# Mutational analysis of a nanobody designed against a Pseudomonas DUF1652 protein

The target was a DUF1652 domain-containing protein from Pseudomonas.

Target sequence: MDMLIKQLKTVTAGRYHIVTETSPEGLQVDCLDLQCNLVATRRLTAAQLQNKILMTAVYADLKGTLGY

Starting nanobody, numbered sequentially along the chain: ELQLVESGGGLVQAGGSLTVSCAASGDVSKIVLMGWSRQAPGKERELVAVILSDRSPDYADTVKGRFTISRDNAKNTLYLQMNSLKPEDTAMYYCAARYYRYGRLTRHWGQGTQVTVSG

In silico complex, binder last:
Amino acid sequence: MDMLIKQLKTVTAGRYHIVTETSPEGLQVDCLDLQCNLVATRRLTAAQLQNKILMTAVYADLKGTLGY
Amino acid sequence: ELQLVESGGGLVQAGGSLTVSCAASGDVSKIVLMGWSRQAPGKERELVAVILSDRSPDYADTVKGRFTISRDNAKNTLYLQMNSLKPEDTAMYYCAARYYRYGRLTRHWGQGTQVTVSG
């Protein structure tokens, strides 16, 4: 999971800011444009974070939403 | 519960330098991003600089190379060092923070500090 977030930050550098909140209940990922407007949110439960196929799909979906 | 207090504004001559500060207090542990915005008379508020919790900065094109944003985490204080100031930099400068509250990414603004560049 940490690697996918790092990849997202790298790919989107210069266009988006990626911020996250981690808790025992899961992960929230928020994507901001360079004006700091919220453009995408994904919330994942702890159970979902254990599913590698789902996490790959979420990463691809989020990249596509941001225009990559 | 989160408070942001700006200071350090004032009158400065063109070509001069000024540092504005923003002291954060209250529930500061959930801040994920801080930044400076400015509003000149008759204009919309515009983003000037941001700094993420990993201290990565980003700047508006109009201030790149002249302004430096930094954060002292021990003091919970955000700084904007402004060099080579121009009359066009005259504005009210607002500190802002983005932070998580009850699972929502929230924004808080300070009341602002005036920077006036003459000459």
């Amino acid at each position: 999971m940490d690697m996918l977030i790092k990849q997202l930050k790298t790919v989107t550098a210069g266009r988006y800011h990626i911020v996250t909140e981690t808790s025992p209940e899961g992960l929230q990922v928020d994507c901001l444009d360079l004006q700091c407007n919220l453009v995408a949110t994904r919330r994942l439960t702890a159970a979902q974070l254990q599913n590698k196929i789902l996490m790959t799909a979420v990463y691809a979906d989020l990249k596509g939403t941001l225009g990559y | 519960e989160l408070q942001l207090v700006e200071s350090g504004g004032g009158l400065v001559q063109a070509g001069g330098s000024l540092t504005v500060s923003c002291a954060a207090s209250g529930d500061v542990s959930k801040i994920v991003l801080m930044g400076w915005s400015r509003q000149a008379p008759g204009k919309e508020r515009e983003l000037v600089a941001v700094i993420l919790s990993d201290r990565s900065p980003d700047y508006a094109d109009t201030v790149k190379g002249r302004f430096t944003i930094s954060r002292d985490n021990a003091k919970n204080t955000l700084y904007l060092q402004m060099n080579s100031l121009k009359p066009e930099d005259t504005a009210m400068y607002y500190c802002a923070a983005r932070y998580y509250r009850y699972g929502r990414l929230t924004r808080h603004w300070g009341q602002g500090t005036q920077v006036t560049v003459s000459g």

All structures and binding effects described here were computed, and none was measured.

## 1. L105P

The mutation L105P, in CDR3 of the nanobody, was predicted to be severely damaging. In the starting design, Leu105 lay against Asp30 and Leu32 on a target strand, whereas the proline variant could not be placed reliably on the target. Proline has less reach than leucine and constrains the backbone, so lost packing and a distorted loop were both plausible causes. The starting design remained the current lead.

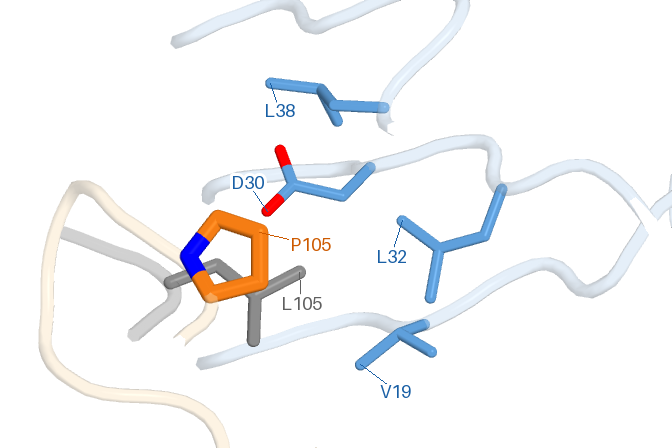
Close-up of L105P, with the old side chain in gray, the new one in orange and target residues Val19, Asp30, Leu32 and Leu38 in blue. Here and below, any dashes link polar atoms that lie close in one sampled model; some don't hold up in repeat predictions, and the text doesn't count them.

## 2. V50M

With V50M in CDR2, predicted binding was reduced. Both Val50 and its replacement contacted target His17, and the variant added hydrogen bonds from binder Asp58 to His17 and from binder Tyr100 to the backbone of target Val19. These gains did not explain the decline, although the long, flexible methionine may have fitted less comfortably than the compact valine. The mutation was not kept.

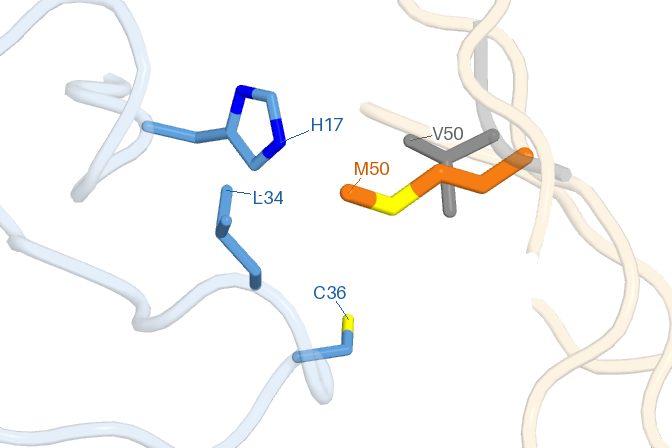
The V50M mutation beside target His17, Leu34 and Cys36.

## 3. Y100F

The CDR3 mutation Y100F was predicted to diminish binding sharply. Tyr100 rested across target strand residues Thr20, Glu21, Gln28 and Asp30 and formed a hydrogen bond to Asp30. With phenylalanine, no dependable binding mode emerged. Because this exchange preserves the ring and removes only the hydroxyl, the hydrogen bond probably helped to anchor the loop on this polar surface. Tyrosine was retained.

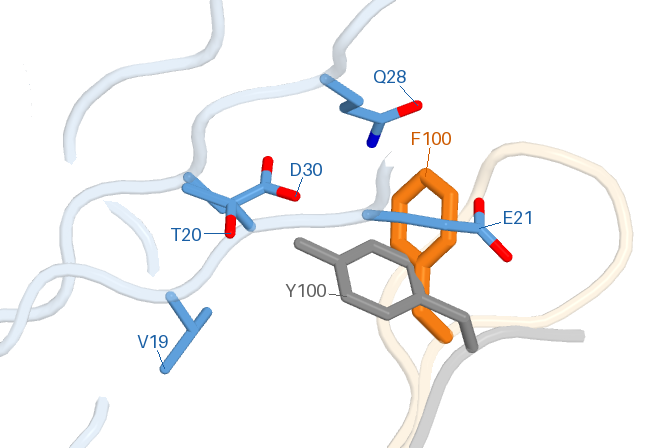
Y100F superimposed on the earlier design's pose, with target Val19, Thr20, Glu21, Gln28 and Asp30.

## 4. D58G and L105Y

This step combined D58G in CDR2 with L105Y in CDR3 and was predicted to be strongly deleterious. Binder Asp58 had only grazed target His17 and Leu34, while Leu105 sat against target Asp30 and Leu32. The variant's position on the target was uncertain. Tyrosine may have been too bulky for the leucine site, or glycine may have loosened CDR2, but the effects could not be separated. Neither mutation was carried forward.

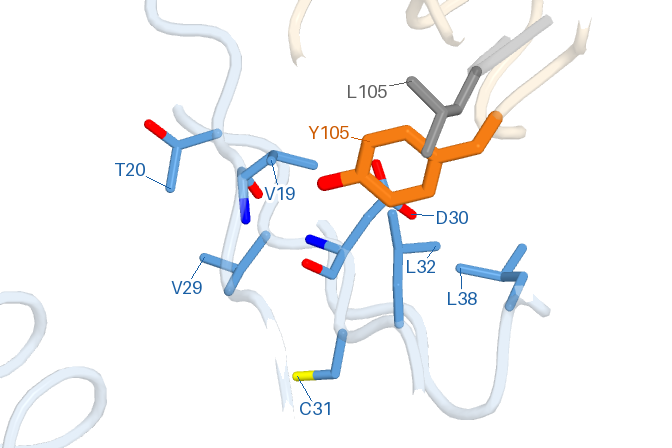
L105Y overlaid on the earlier design's pose, among target residues including Val19, Asp30, Leu32 and Leu38.

## 5. Y100A

Predicted binding was greatly reduced by Y100A. Alanine lacks both the ring that covered the target strands around Thr20 and Gln28 and the hydroxyl suited to bonding with target Asp30. No reliable complex was obtained, consistent with a methyl group being unable to perform either role. The current lead was unchanged.

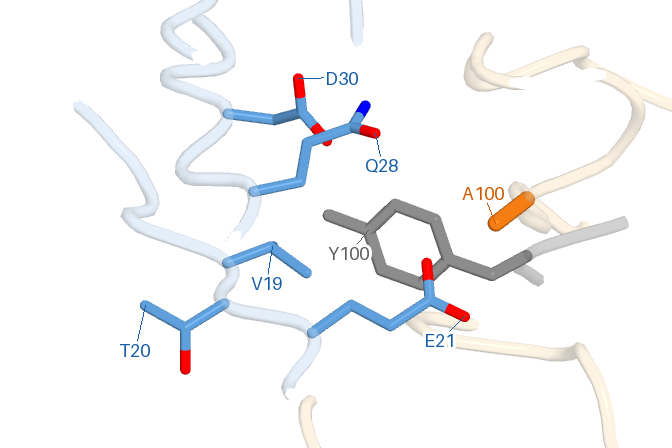
The Y100A site with target Val19, Thr20, Glu21, Gln28 and Asp30.

## 6. V50E

Introducing V50E into CDR2 was predicted to be highly damaging. Val50 had offered a small nonpolar surface to target His17, and the glutamate variant had no well-defined bound arrangement. Glutamate can pair with histidine, but there was no sign of such a benefit here. Together with V50M, this suggested that longer side chains fitted poorly, with a partly buried charge perhaps adding to the cost. Valine stayed in place.

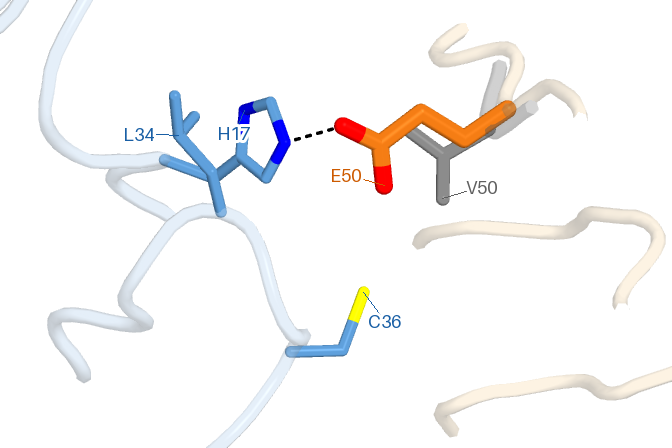
View of V50E with target His17, Leu34 and Cys36.

## 7. V50Y and Y100R

Together, V50Y in CDR2 and Y100R in CDR3 were predicted to diminish binding severely. They replaced the valine beside target His17 and the tyrosine bonded to target Asp30, and the resulting complex was too uncertain for new contacts to be assigned. Arginine might in principle have paired with target Glu21 or Asp30, but it cannot reproduce the shape of a phenol ring. Crowding at position 50 was also possible, and the pair was set aside.

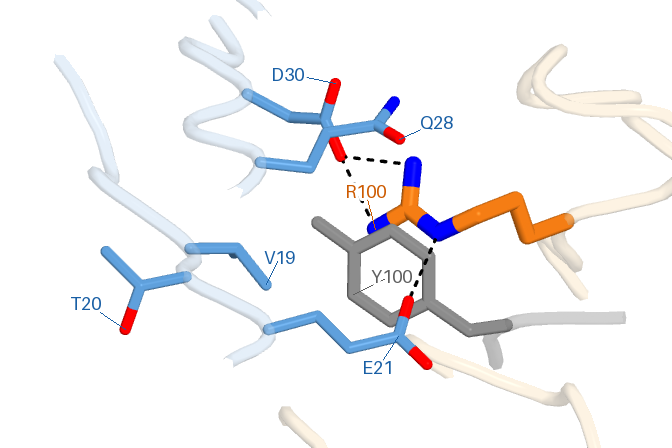
Y100R shown with target Val19, Thr20, Glu21, Gln28 and Asp30.

## 8. Y100D

The mutation Y100D was predicted to be strongly deleterious. A short carboxylate took the place of the tyrosine that had contacted target Glu21 and Asp30, and the nanobody no longer adopted a credible bound orientation. Repulsion from those acidic residues may have contributed. However, the uncharged replacements had also fared badly, so loss of the precisely placed hydroxyl was the simpler common explanation. The mutation was discarded.

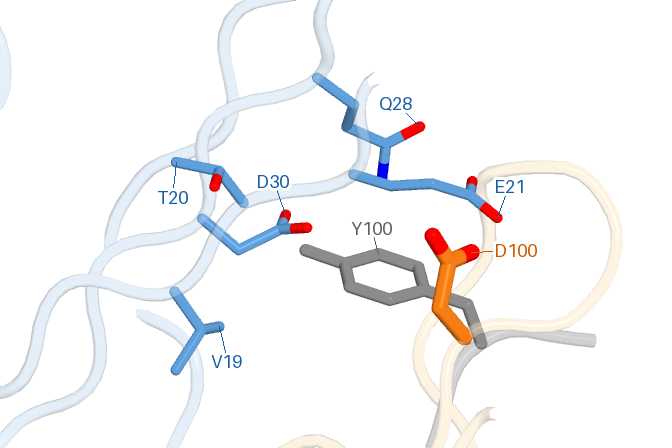
Y100D laid onto the earlier design's pose, near target Val19, Thr20, Glu21, Gln28 and Asp30.

## 9. L105M

With L105M in CDR3, predicted binding was greatly reduced. Leucine had fitted against target Asp30 and Leu32, but the methionine variant yielded no trustworthy interface. The two side chains are similar in size and both hydrophobic, so this site appeared to depend on the branched shape of leucine. That reading also fitted the proline and tyrosine variants. Leu105 was retained.

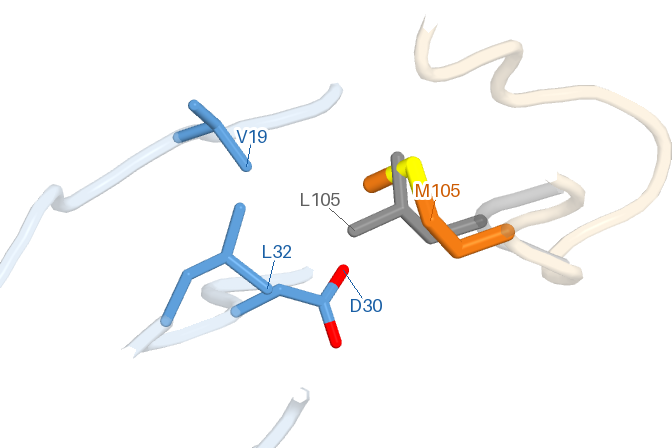
L105M superimposed on the earlier design's pose, beside target Val19, Asp30 and Leu32.

## 10. V50N and Y100R

Pairing V50N with Y100R was predicted to be severely damaging. Asparagine put a polar amide where valine had met target His17, and arginine again displaced the tyrosine bonded to target Asp30. No convincing complex was modelled. Because every single mutation of Tyr100 so far had been very costly, this step said little about asparagine at position 50. The starting design was still the current lead.

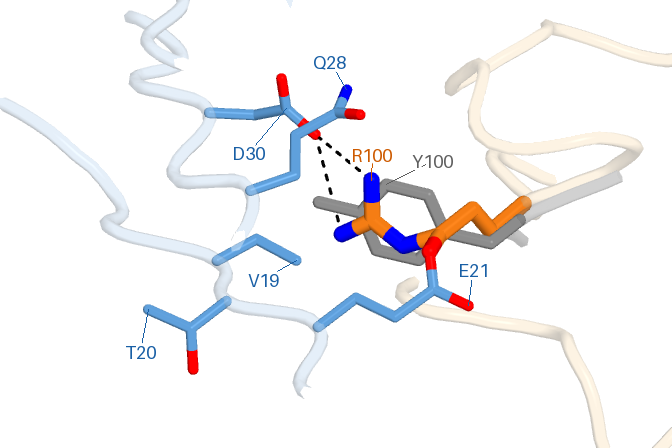
Close-up of Y100R near target Val19, Thr20, Glu21, Gln28 and Asp30.

## 11. L33I and D58Y

The combination of L33I in CDR1 and D58Y in CDR2 was predicted to boost binding. Leu33 had made only glancing contact with target His17, Leu32 and Cys36, whereas Ile33 settled against Val19 and Cys36. Likewise, Tyr58 made substantial contact with target His17 and Leu34, which Asp58 had scarcely reached.

Isoleucine branches closer to the backbone than leucine, and tyrosine offers a broad ring in place of a small charged group. Both may therefore have filled space along the largely nonpolar surface where the target's strands meet its Leu34–Leu38 loop. Neither mutation was examined alone, and both were carried into the new current lead.

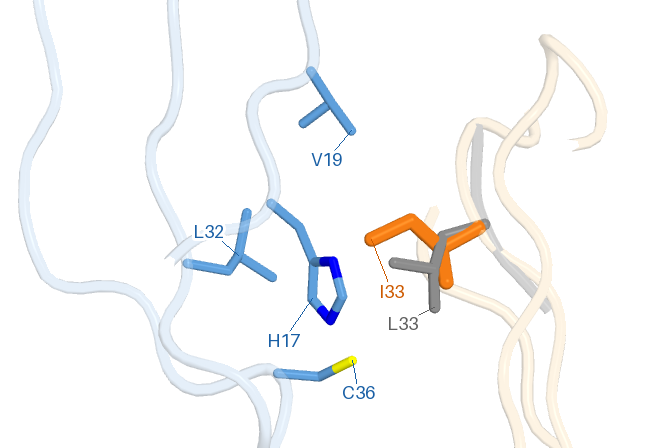
The L33I mutation with target His17, Val19, Leu32 and Cys36.

## 12. Y100L

Applied to the current lead, Y100L was predicted to be highly deleterious. Tyr100 had still spanned target Thr20, Glu21, Gln28 and Asp30, and with leucine the binding mode became uncertain. A sizeable hydrophobic side chain that could not hydrogen-bond to Asp30 was apparently insufficient, even with the added packing at binder positions 33 and 58. The mutation was not adopted.

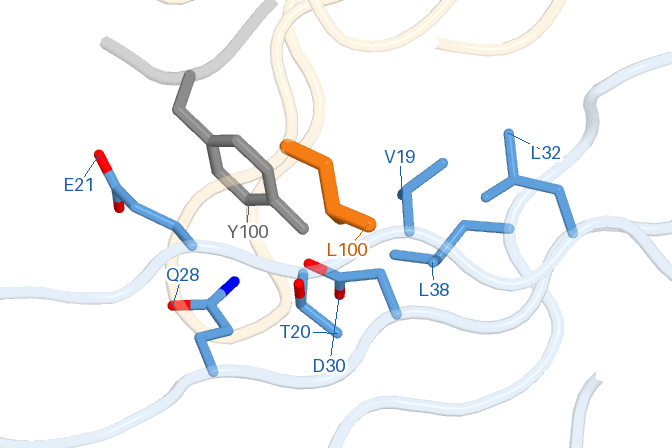
Y100L overlaid on the earlier design's pose, with target residues including Thr20, Glu21, Gln28 and Asp30.

## 13. V32Q and I33M

The neighbouring CDR1 mutations V32Q and I33M were predicted to diminish binding. Gln32 preserved the contact of valine with target Val19, but Met33 touched target His17 instead of Val19 and Cys36. Elsewhere, binder Leu47 gained contact with Cys36 and binder Tyr100 with Val19, while binder Arg107 lost its hydrogen bond to the Cys36 backbone.

Exchanging compact, branched residues for longer, flexible ones may have shifted the interface at a cost that the new contacts did not repay. The decline could not be assigned to either mutation alone, and Val32 and Ile33 were kept.

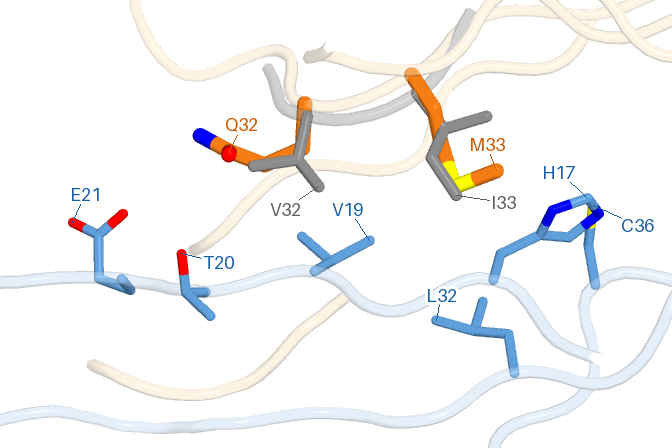
V32Q and I33M with target His17, Val19, Thr20, Glu21, Leu32 and Cys36.

## 14. R98I

In CDR3, R98I was predicted to be advantageous. Arg98 had formed a hydrogen bond to the backbone of target Cys36. Ile98 instead made packing contact with that loop residue, and binder Leu105 gained contact with target Val19. A nonpolar side chain probably suited the surroundings of Cys36 better, since a hydrogen bond may not offset the cost of stripping water from a charged arginine. The mutation joined L33I and D58Y in the current lead.

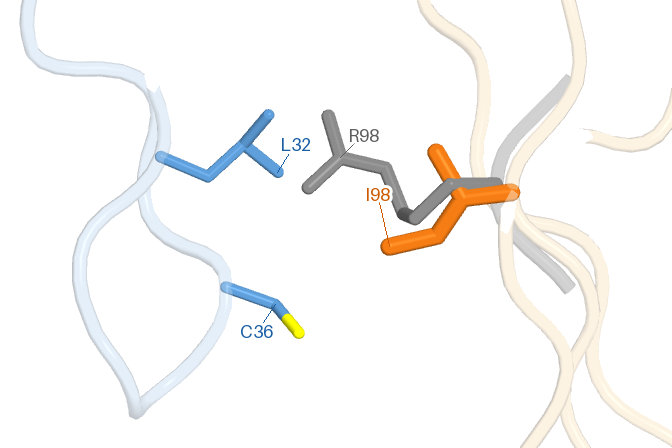
View of R98I beside target Leu32 and Cys36.

## 15. R55G

Predicted binding was essentially unchanged by R55G in CDR2. Neither arginine nor glycine at this position engaged the target consistently, which probably explained why removing a large charged side chain mattered so little. The current lead kept Arg55.

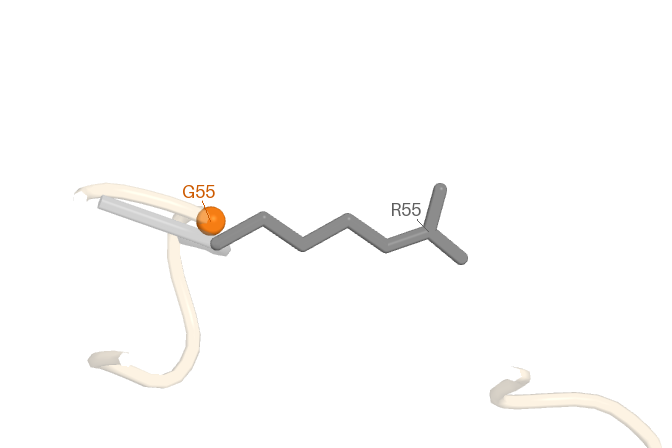
The R55G site, with no target residue close enough to be drawn.

## 16. S53D

The CDR2 mutation S53D was predicted to be roughly neutral. Although the adjacent binder residue Leu52 lay against target His17, neither Ser53 nor Asp53 made a lasting contact with the target. The added charge could presumably remain in solvent. The mutation was not carried forward.

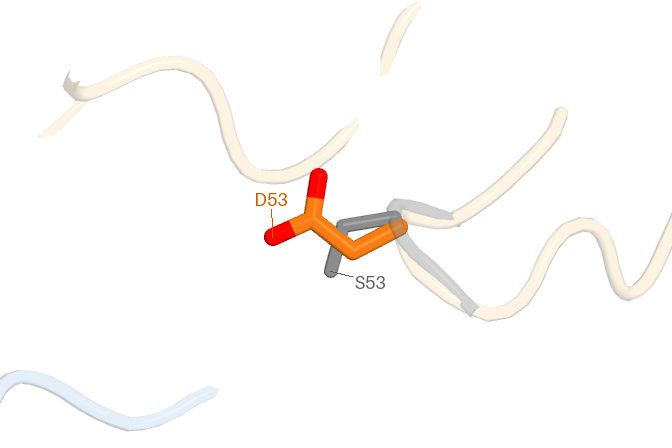
Close-up of S53D, with no target residue near enough to appear.

## 17. P57T

With P57T in CDR2, predicted binding was improved. Neither proline nor threonine made a persistent contact with the target, but binder Asp54 gained a salt bridge to Lys9 on a target helix. The benefit was therefore probably indirect: releasing the backbone constraint of proline may have let CDR2 bring Asp54 toward the lysine. The mutation was retained.

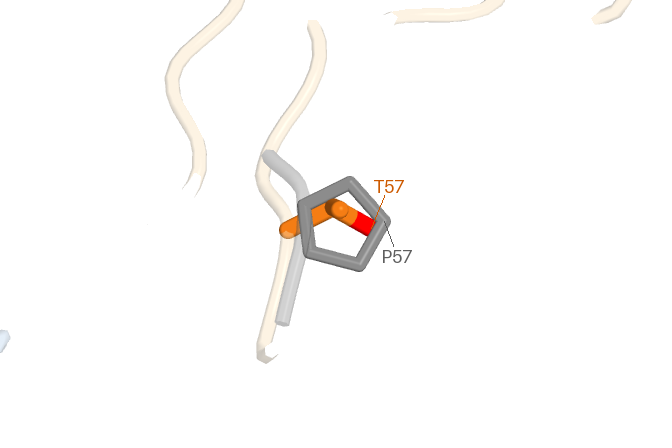
The P57T site, with no target residue within drawing range.

## Final design and interface preferences

The best design in the series carried L33I, P57T, D58Y and R98I. Its predicted binding was greatly improved over that of the starting design, and its interface was modelled with confidence.

Final sequence: ELQLVESGGGLVQAGGSLTVSCAASGDVSKIVIMGWSRQAPGKERELVAVILSDRSTYYADTVKGRFTISRDNAKNTLYLQMNSLKPEDTAMYYCAAIYYRYGRLTRHWGQGTQVTVSG

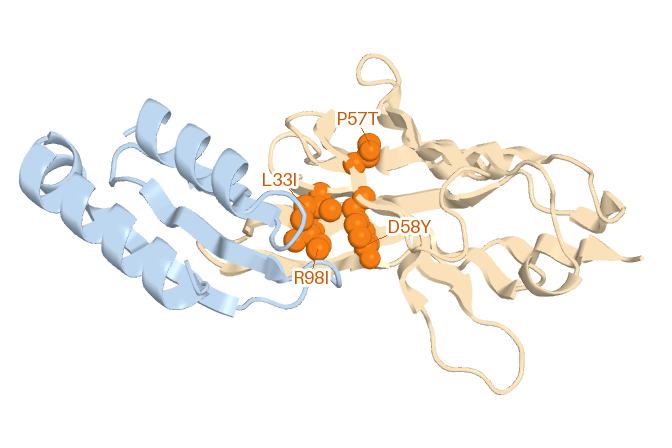
The whole final complex, with the target in pale blue, the binder in pale orange and the side chains that differ from the start as orange spheres.

The predictions favored a CDR3 closely fitted to the target's strands. Binder position 100 called for tyrosine, which in the final model covered target Val19, Thr20, Glu21, Gln28 and Asp30 and hydrogen-bonded to Asp30 and the Val19 backbone. Position 105 called for leucine, seated against target Val19, Asp30 and Leu32.

Around this core, the favored side chains were branched and nonpolar or aromatic: binder Val32 and Ile33 at target Val19, Ile33 and Ile98 at target Cys36, Leu52 at target His17, and Tyr58 across target His17 and Leu34. Valine was preferred at position 50, and framework Leu47 met target Gln35. Polar contacts completed the modelled interface, although their binder residues were not themselves varied. Binder Lys30 and Asp54 formed salt bridges with target Glu21 and Lys9, respectively, the binder Gly103 backbone bonded to target Gln28, and binder Arg107 bonded to the target Cys36 backbone. Away from direct contact, threonine was favored over proline at position 57, while the mutations at 53 and 55 were tolerated.

The predictions argued against longer or acidic side chains at position 50, long flexible residues at 32 and 33 together, and arginine rather than isoleucine at 98. Above all, they disfavored replacing Tyr100 or Leu105, even with residues as similar as phenylalanine and methionine.